Scientist: The target is a DUF1801 domain-containing protein from Caulobacter: MVQSRAANVDDFMQEVAPERRPALDQLRTLCLRAFGPESECMAFGMPAYGPPKLPWIAFNSQKQHIAFYVGQTAMEAFSARLADIDHGKGCVRWRRPDKMDFDLIADMLEHVRLRTKQDPA

The starting design is a 70-residue minibinder: DDEKKVAKYEDVFDDNMDLVMQGKMTLAQLFRKIAKKLGITGKELLAFYKKQFVPNPNAVKAIEELAKED

This is the structural model for those sequences.
């Protein structure tokens, strides 16, 4: 659950429930495409992308749902597409992995990538 | 009972993790909000946390700091 002690995301993936693992692997793939492998770390006990102390996004296998922490700016930008999805101010939640909308997730990640100026300078 | 407390825990955690990730809230402040939502002390939150989750050292440290204020 919630706050993994895993030192890296590979080990984290081995800890998650088997029924959630394929969906979390796909979420990880999208995060890696958006931010690159050098951005990947464990922060706050969960997979995160960006600077380790101030990551831009993160995700986790919570006790009762999968959580995707994408920030308030992205949540507001996608509010219409989030209308029927369980969400908070800065995160999207899914109790059921088969309900995860990976097209939405990809679009949200691209939005965050553009705002963080992920292009190598 | 415990499932309801976990749900409240995760609601507050999820609502505030964005602020923590931005450096606008500390982990101790997050756990203070959780203890308040659950209506329990920091010591009771520490016991609940250790019962329900695999302990993360940074989380334990933050809750222990909260428990000193009891």
């Amino acid at each position: 659950m919630v706050q993994s002690r895993a030192a890296n995301v590979d080990d984290f993936m081995q800890e998650v429930a088997p029924e959630r693992r394929p969906a979390l692997d796909q979420l990880r793939t999208l995060c890696l495409r958006a931010f690159g492998p050098e951005s990947e770390c464990m922060a706050f006990g969960m997979p995160a992308y960006g600077p380790p102390k101030l990551p831009w996004i993160a995700f986790n296998s919570q006790k009762q749902h999968i959580a995707f922490y994408v920030g308030q700016t992205a949540m507001e930008a996608f509010s219409a597409r989030l209308a029927d999805i369980d969400h908070g101010k800065g995160c999207v939640r899914w109790r059921r992995p088969d309900k995860m909308d990976f097209d939405l997730i990809a679009d949200m990640l691209e939005h965050v990538r553009l705002r963080t100026k992920q292009d190598p300078a | 009972d415990d499932e309801k407390k976990v749900a409240k825990y995760e609601d507050v955690f999820d609502d505030n993790m964005d602020l923590v990730m931005q450096g606008k809230m500390t982990l101790a402040q997050l756990f203070r909000k959780i203890a308040k939502k659950l209506g329990i002390t920091g010591k009771e939150l520490l016991a609940f946390y250790k019962k329900q989750f695999v302990p993360n050292p940074n989380a334990v440290k933050a809750i222990e700091e909260l428990a000193k204020e009891d």

How does it sit?

Colleague: Every structure and binding outcome here is computed rather than measured. The binder leads with helix 1. Its Glu10 hydrogen-bonds to the backbone of target Lys63 and Gln64, while its Asp14 hydrogen-bonds to target Gln62, His65 and Tyr69 and forms a salt bridge with Arg93. Further along, binder Met17, Val20 and Met21 cover a hydrophobic patch around target Phe44.

Scientist: Does F31Y/F53W raise binding?

Colleague: It is predicted to, and both substitutions are kept. In binder helix 2, Tyr31 hydrogen-bonds to target Gln3, which phenylalanine only grazed. The larger ring of Trp53, in a binder loop, reaches beyond target Val2 to Met1 and Lys63. Either could explain the gain.

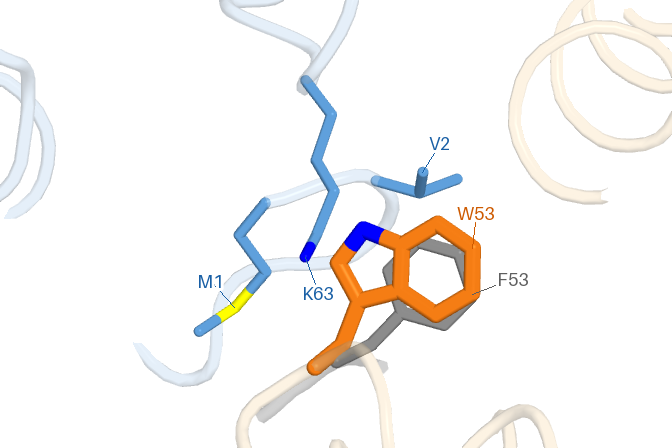
F53W is shown with target Met1, Val2 and Lys63, the old side chain gray, the new one orange and target residues blue. Dashes in these pictures mark polar contacts in a single prediction; the discussion ignores those that don't recur across predictions.

Scientist: Does V54K reduce the binder's hold?

Colleague: No, the predicted hold is about the same, so valine stays. This loop position trades a glancing contact with target Arg5 for one with Gln3.

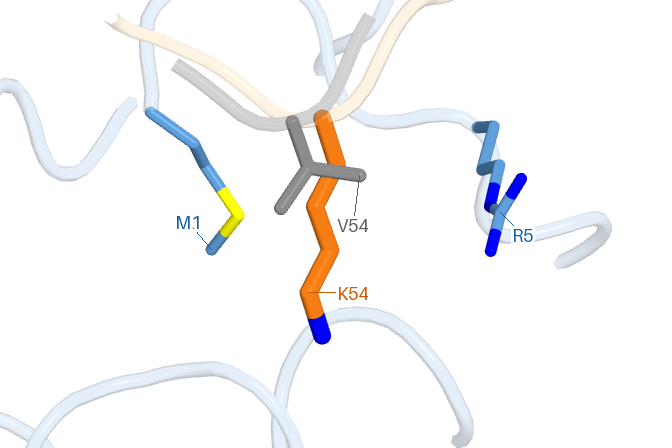
V54K is shown with target Met1 and Arg5.

Scientist: Could Q22Y/L27I weaken the interaction?

Colleague: Yes, it is expected to, and the pair is dropped. Binder Tyr22 only skims the target, and Ile27 rests on target Phe44 as leucine did. Binder Gln52 loses a hydrogen bond to target Lys63, so the cost may be indirect.

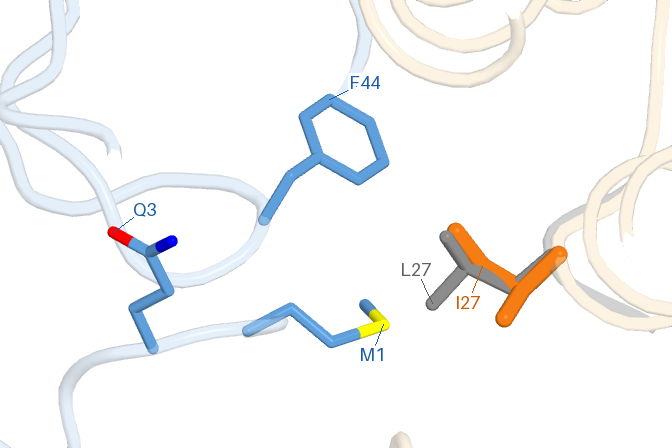
L27I is shown with target Met1, Gln3 and Phe44.

Scientist: Weaker or stronger with E3K/F13Y/Q52F?

Colleague: Weaker in the prediction, so none is kept. Binder Lys3 has no lasting contact, and Tyr13 gains hydrogen bonds to the target backbone but leaves target Gln3. Binder Phe52 keeps its backbone bond to target Lys63 but cannot make glutamine's side-chain bond, one plausible cost.

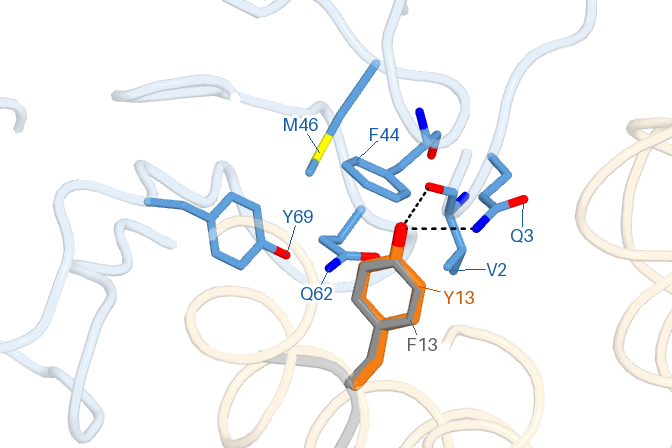
F13Y is shown with target Val2, Gln3, Phe44 and Tyr69.

Scientist: Which binds more tightly, F13L/D14P/L27V or the best design so far?

Colleague: The best design so far, by a wide predicted margin. The variant has no reliable placement. Proline removes binder Asp14's well-connected carboxylate and may distort helix 1, though shrinking the other side chains could also hurt.

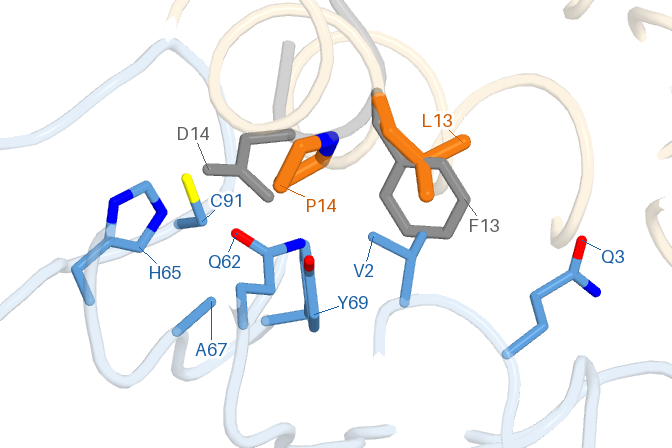
D14P and F13L are overlaid on the earlier design's pose, with target Gln62, His65 and Tyr69.

Scientist: Does V20D/A59Q raise binding?

Colleague: No, predicted binding falls sharply, and the pair is discarded. Binder Asp20 puts a charge against target Phe44, where valine offered a hydrophobic surface. That probably outweighs the new hydrogen bond from binder Gln59 to the backbone of target Met1.

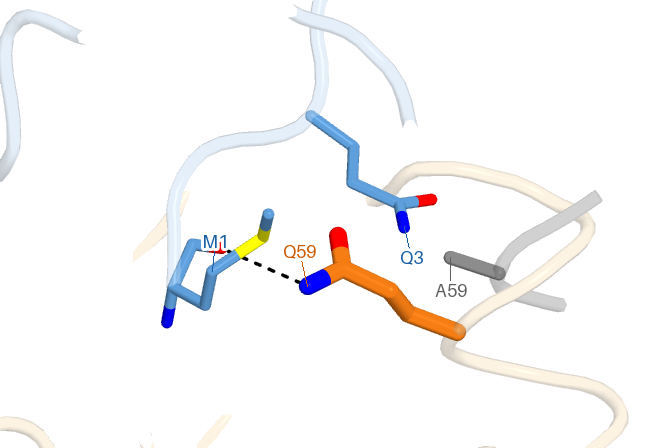
A59Q is shown with target Met1 and Gln3.

Scientist: Does Y49K loosen the hold?

Colleague: Yes, the modelled hold is reduced, so tyrosine stays. Either side chain at this helix 3 position only brushes target Gln3, and the contacts don't explain the loss.

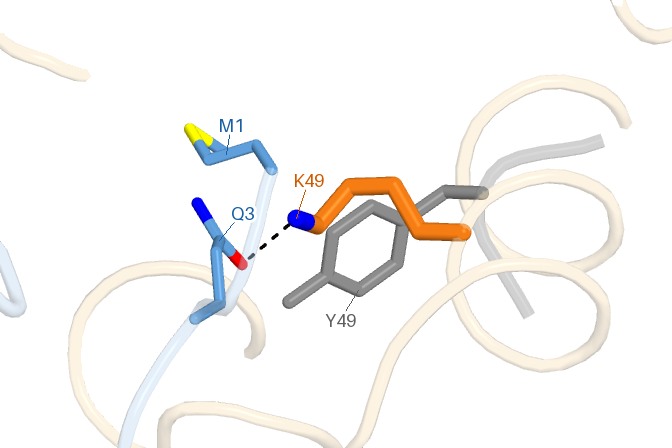
Y49K is shown with target Met1 and Gln3.

Scientist: Could Y9N/V54A weaken the interaction?

Colleague: Yes, greatly in the prediction, and neither is kept. The variant cannot be placed with confidence. Binder Tyr9 lay against target Val2, whereas Val54 hardly reached target Arg5, so losing the helix 1 ring seems the likelier cause.

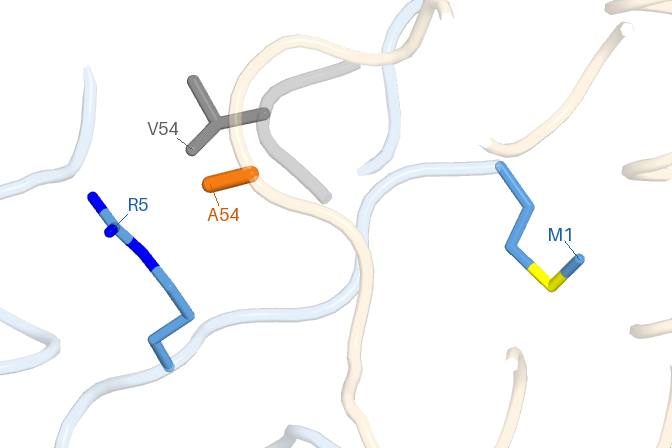
V54A is shown with target Met1 and Arg5.

Scientist: Weaker or stronger with V20F/P55E?

Colleague: Predicted weaker, so both are dropped. Binder Phe20 still meets target Phe44, but Phe13 of the binder comes off target Gln3 and Tyr69, perhaps because the added bulk shifts helix 1. Binder Glu55, like the loop proline it replaces, only grazes target Arg5.

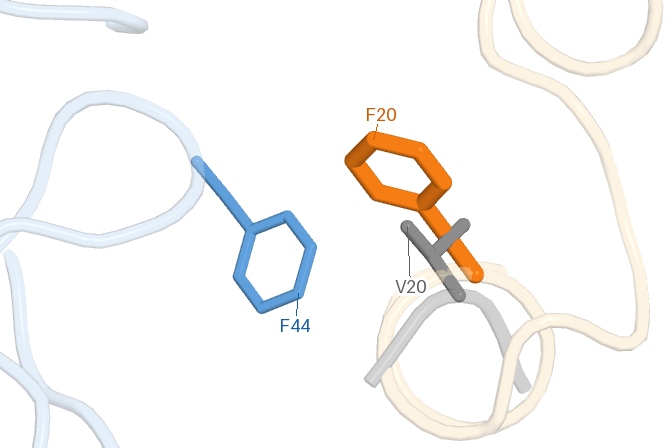
V20F is shown with target Phe44.

Scientist: Which binds more tightly, A7P/Q22F or the best design so far?

Colleague: The best design so far is predicted to be much tighter, and it stays. No dependable pose emerges for the variant. Both original residues made little contact, so I suspect the proline disrupts helix 1.

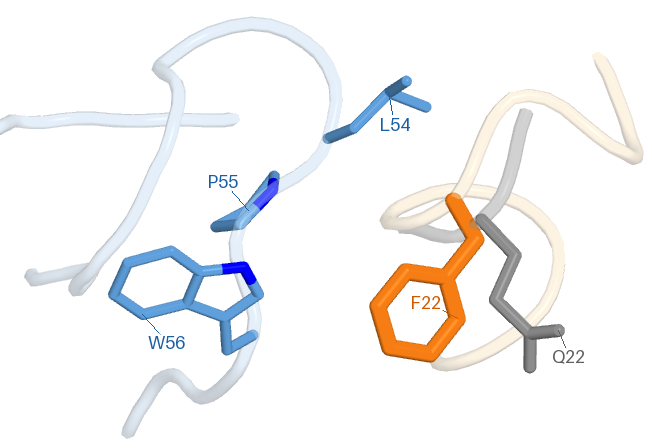
Q22F is overlaid on the earlier design's pose, with target Leu54, Pro55 and Trp56.

Scientist: Does E3Q/D14N/M17F raise binding?

Colleague: No, it greatly lowers computed binding and is set aside. The binder's neutral Asn14 loses the salt bridge to target Arg93 and the hydrogen bond to His65. Binder Phe17 lacks methionine's contact with target Met46, while binder Gln3 stays peripheral. Both lost charge and a stiffer side chain may matter.

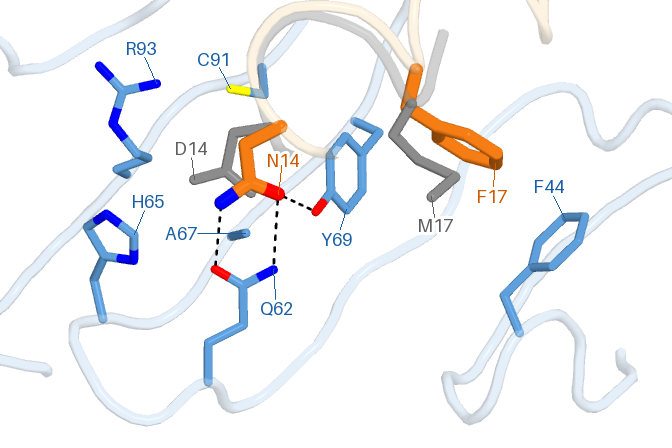
D14N and M17F are shown with target Phe44, His65, Tyr69 and Arg93.

Scientist: Does F13M/M17Q reduce the hold?

Colleague: Yes, the predicted hold is far weaker, and neither is kept. The pose is uncertain, but removing a ring and introducing a polar amide probably undermines the packing both positions made against target Tyr69.

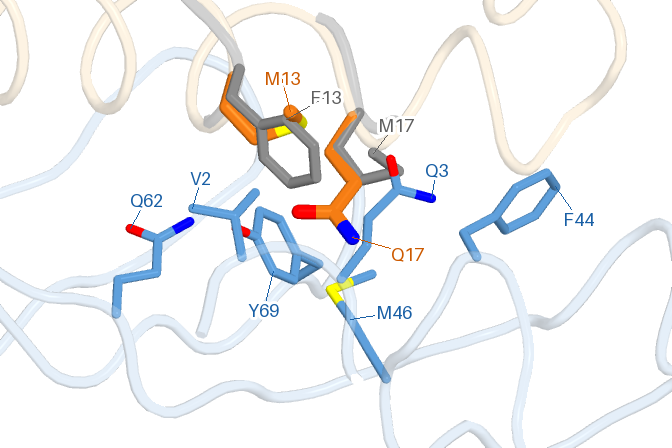
F13M and M17Q are overlaid on the earlier design's pose, with target Val2, Phe44, Met46 and Tyr69.

Scientist: Could F13Y/D18E/V20I weaken the interaction?

Colleague: Unlikely; it is expected to stay similar, so the best design so far stands. The binder's longer Glu18 hydrogen-bonds to the backbone of target Gln72, and its Ile20 still meets target Phe44. However, binder Tyr13 leaves target Tyr69, and binder Met17 and Leu27 leave target Phe44. Gains and losses may cancel.

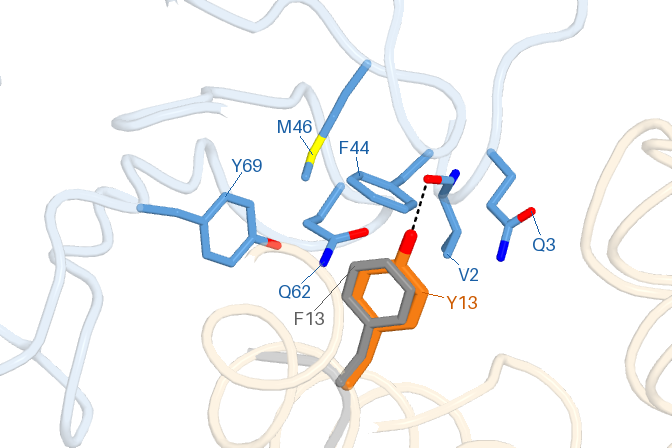
F13Y is shown with target Val2, Gln3, Phe44 and Tyr69.

Scientist: Weaker or stronger with Y9F?

Colleague: Much stronger in the prediction, and it is kept. Without its hydroxyl, the ring still lies on target Val2, and may suit that nonpolar neighbour better. Binder Asp15 takes over from Asp14 in pairing with target Arg93, and binder Leu27 and Ala59 settle against target Gln3. These shifts don't fully explain so large a gain.

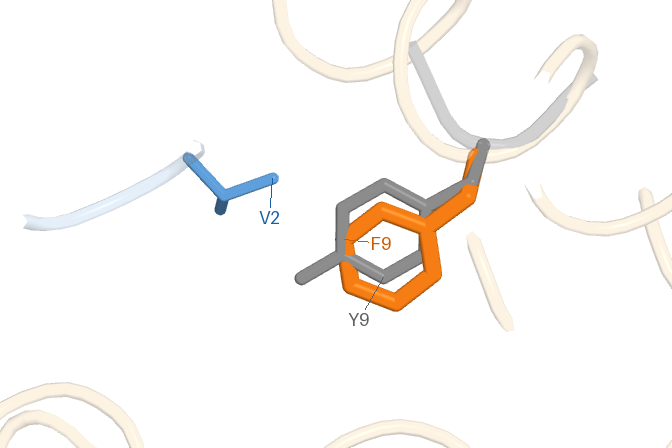
Y9F is shown with target Val2.

Scientist: Which binds more tightly, D11Y/A28V/V54K or the best design so far?

Colleague: The variant is predicted to, and all three carry forward. Binder Asp11 scarcely reached the target, but Tyr11 lies against target His65, Asp86 and Arg93 and hydrogen-bonds to Asp86. Binder Asp14 also regains its salt bridge. Binder Val28 makes no lasting contact, and Lys54 leans on target Arg5. V54K alone changed little earlier, so the tyrosine is the likeliest contributor, though no variant isolates it.

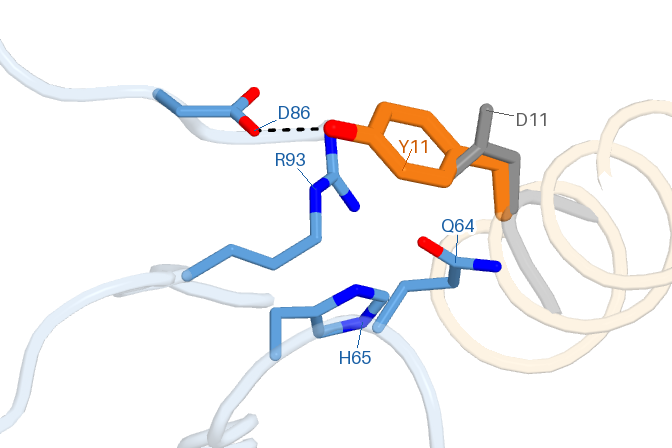
D11Y is shown with target Gln64, His65, Asp86 and Arg93.

Scientist: Does Y31F/P55V/P57I raise binding?

Colleague: No, modelled binding drops steeply, and none is kept. Binder Phe31 lacks the hydroxyl to bond with target Gln3, and Ile57, in helix 4, loses proline's close fit against target Arg5. Binder Val55 remains marginal, though replacing both prolines may loosen this stretch of backbone.

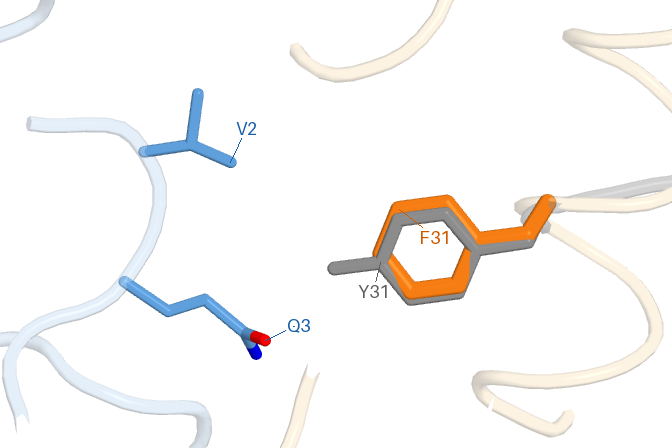
Y31F is shown with target Val2 and Gln3.

Scientist: Does M21W reduce the hold?

Colleague: Yes, the predicted hold is reduced, so methionine stays. Tryptophan gains target Met46 but loses Ile57, and binder Asp18 comes off target Gly71. A flexible chain probably fits this patch better than a broad, rigid ring.

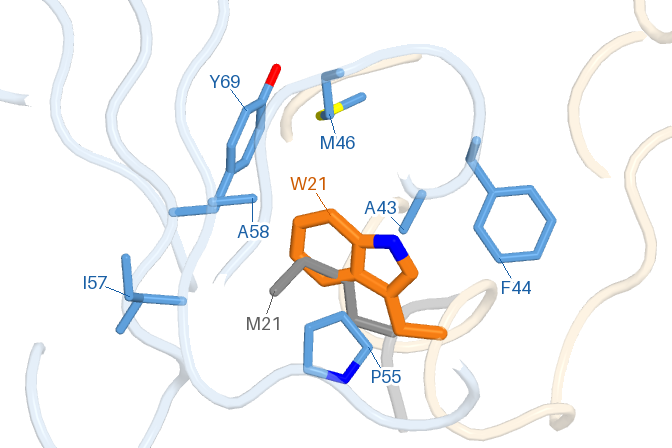
M21W is shown with target Phe44, Met46, Pro55, Ile57 and Tyr69.

Scientist: Which design is best overall?

Colleague: The one with Y9F/D11Y/A28V/F31Y/F53W/V54K, which has a confidently modelled interface and is predicted to bind far better than the start: DDEKKVAKFEYVFDDNMDLVMQGKMTLVQLYRKIAKKLGITGKELLAFYKKQWKPNPNAVKAIEELAKED

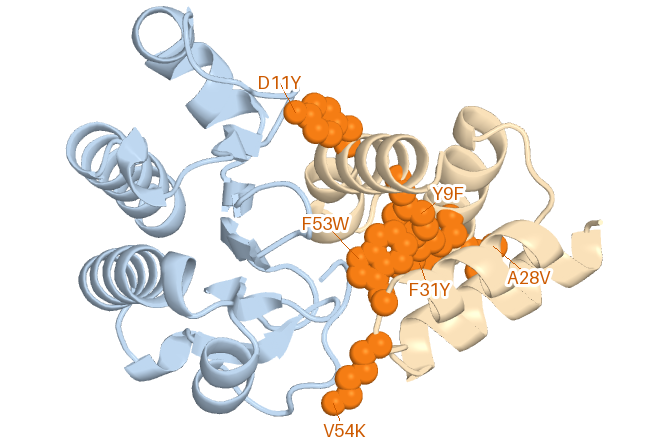
The final complex shows the target in pale blue and the binder in pale orange, with side chains changed from the start as orange spheres.

Scientist: What does this target want from a binder?

Colleague: The predictions favor a helix offering both polar and hydrophobic contacts. Binder Glu10 bonds to the backbone of target Lys63 and Gln64, binder Tyr11 reaches target Asp86, and binder Asp14 and Asp15 pair with target Arg93. Binder Phe9 and Phe13 supply nonpolar rings for target Val2, while the binder's flexible Met17 and Met21 and compact Val20 cover the patch around target Phe44 and Tyr69. Beyond that helix, binder Tyr31, Trp53 and Pro57 engage the target's N-terminal loop with a hydroxyl and ring surfaces.

They disfavor tryptophan at binder position 21 and lysine at 49. Less certainly, since these came in combinations, they argue against prolines in helix 1, neutralizing binder Asp14, putting small polar or charged side chains at 9 or 20 or an amide at 17, and removing Tyr31's hydroxyl or the prolines at 55 and 57.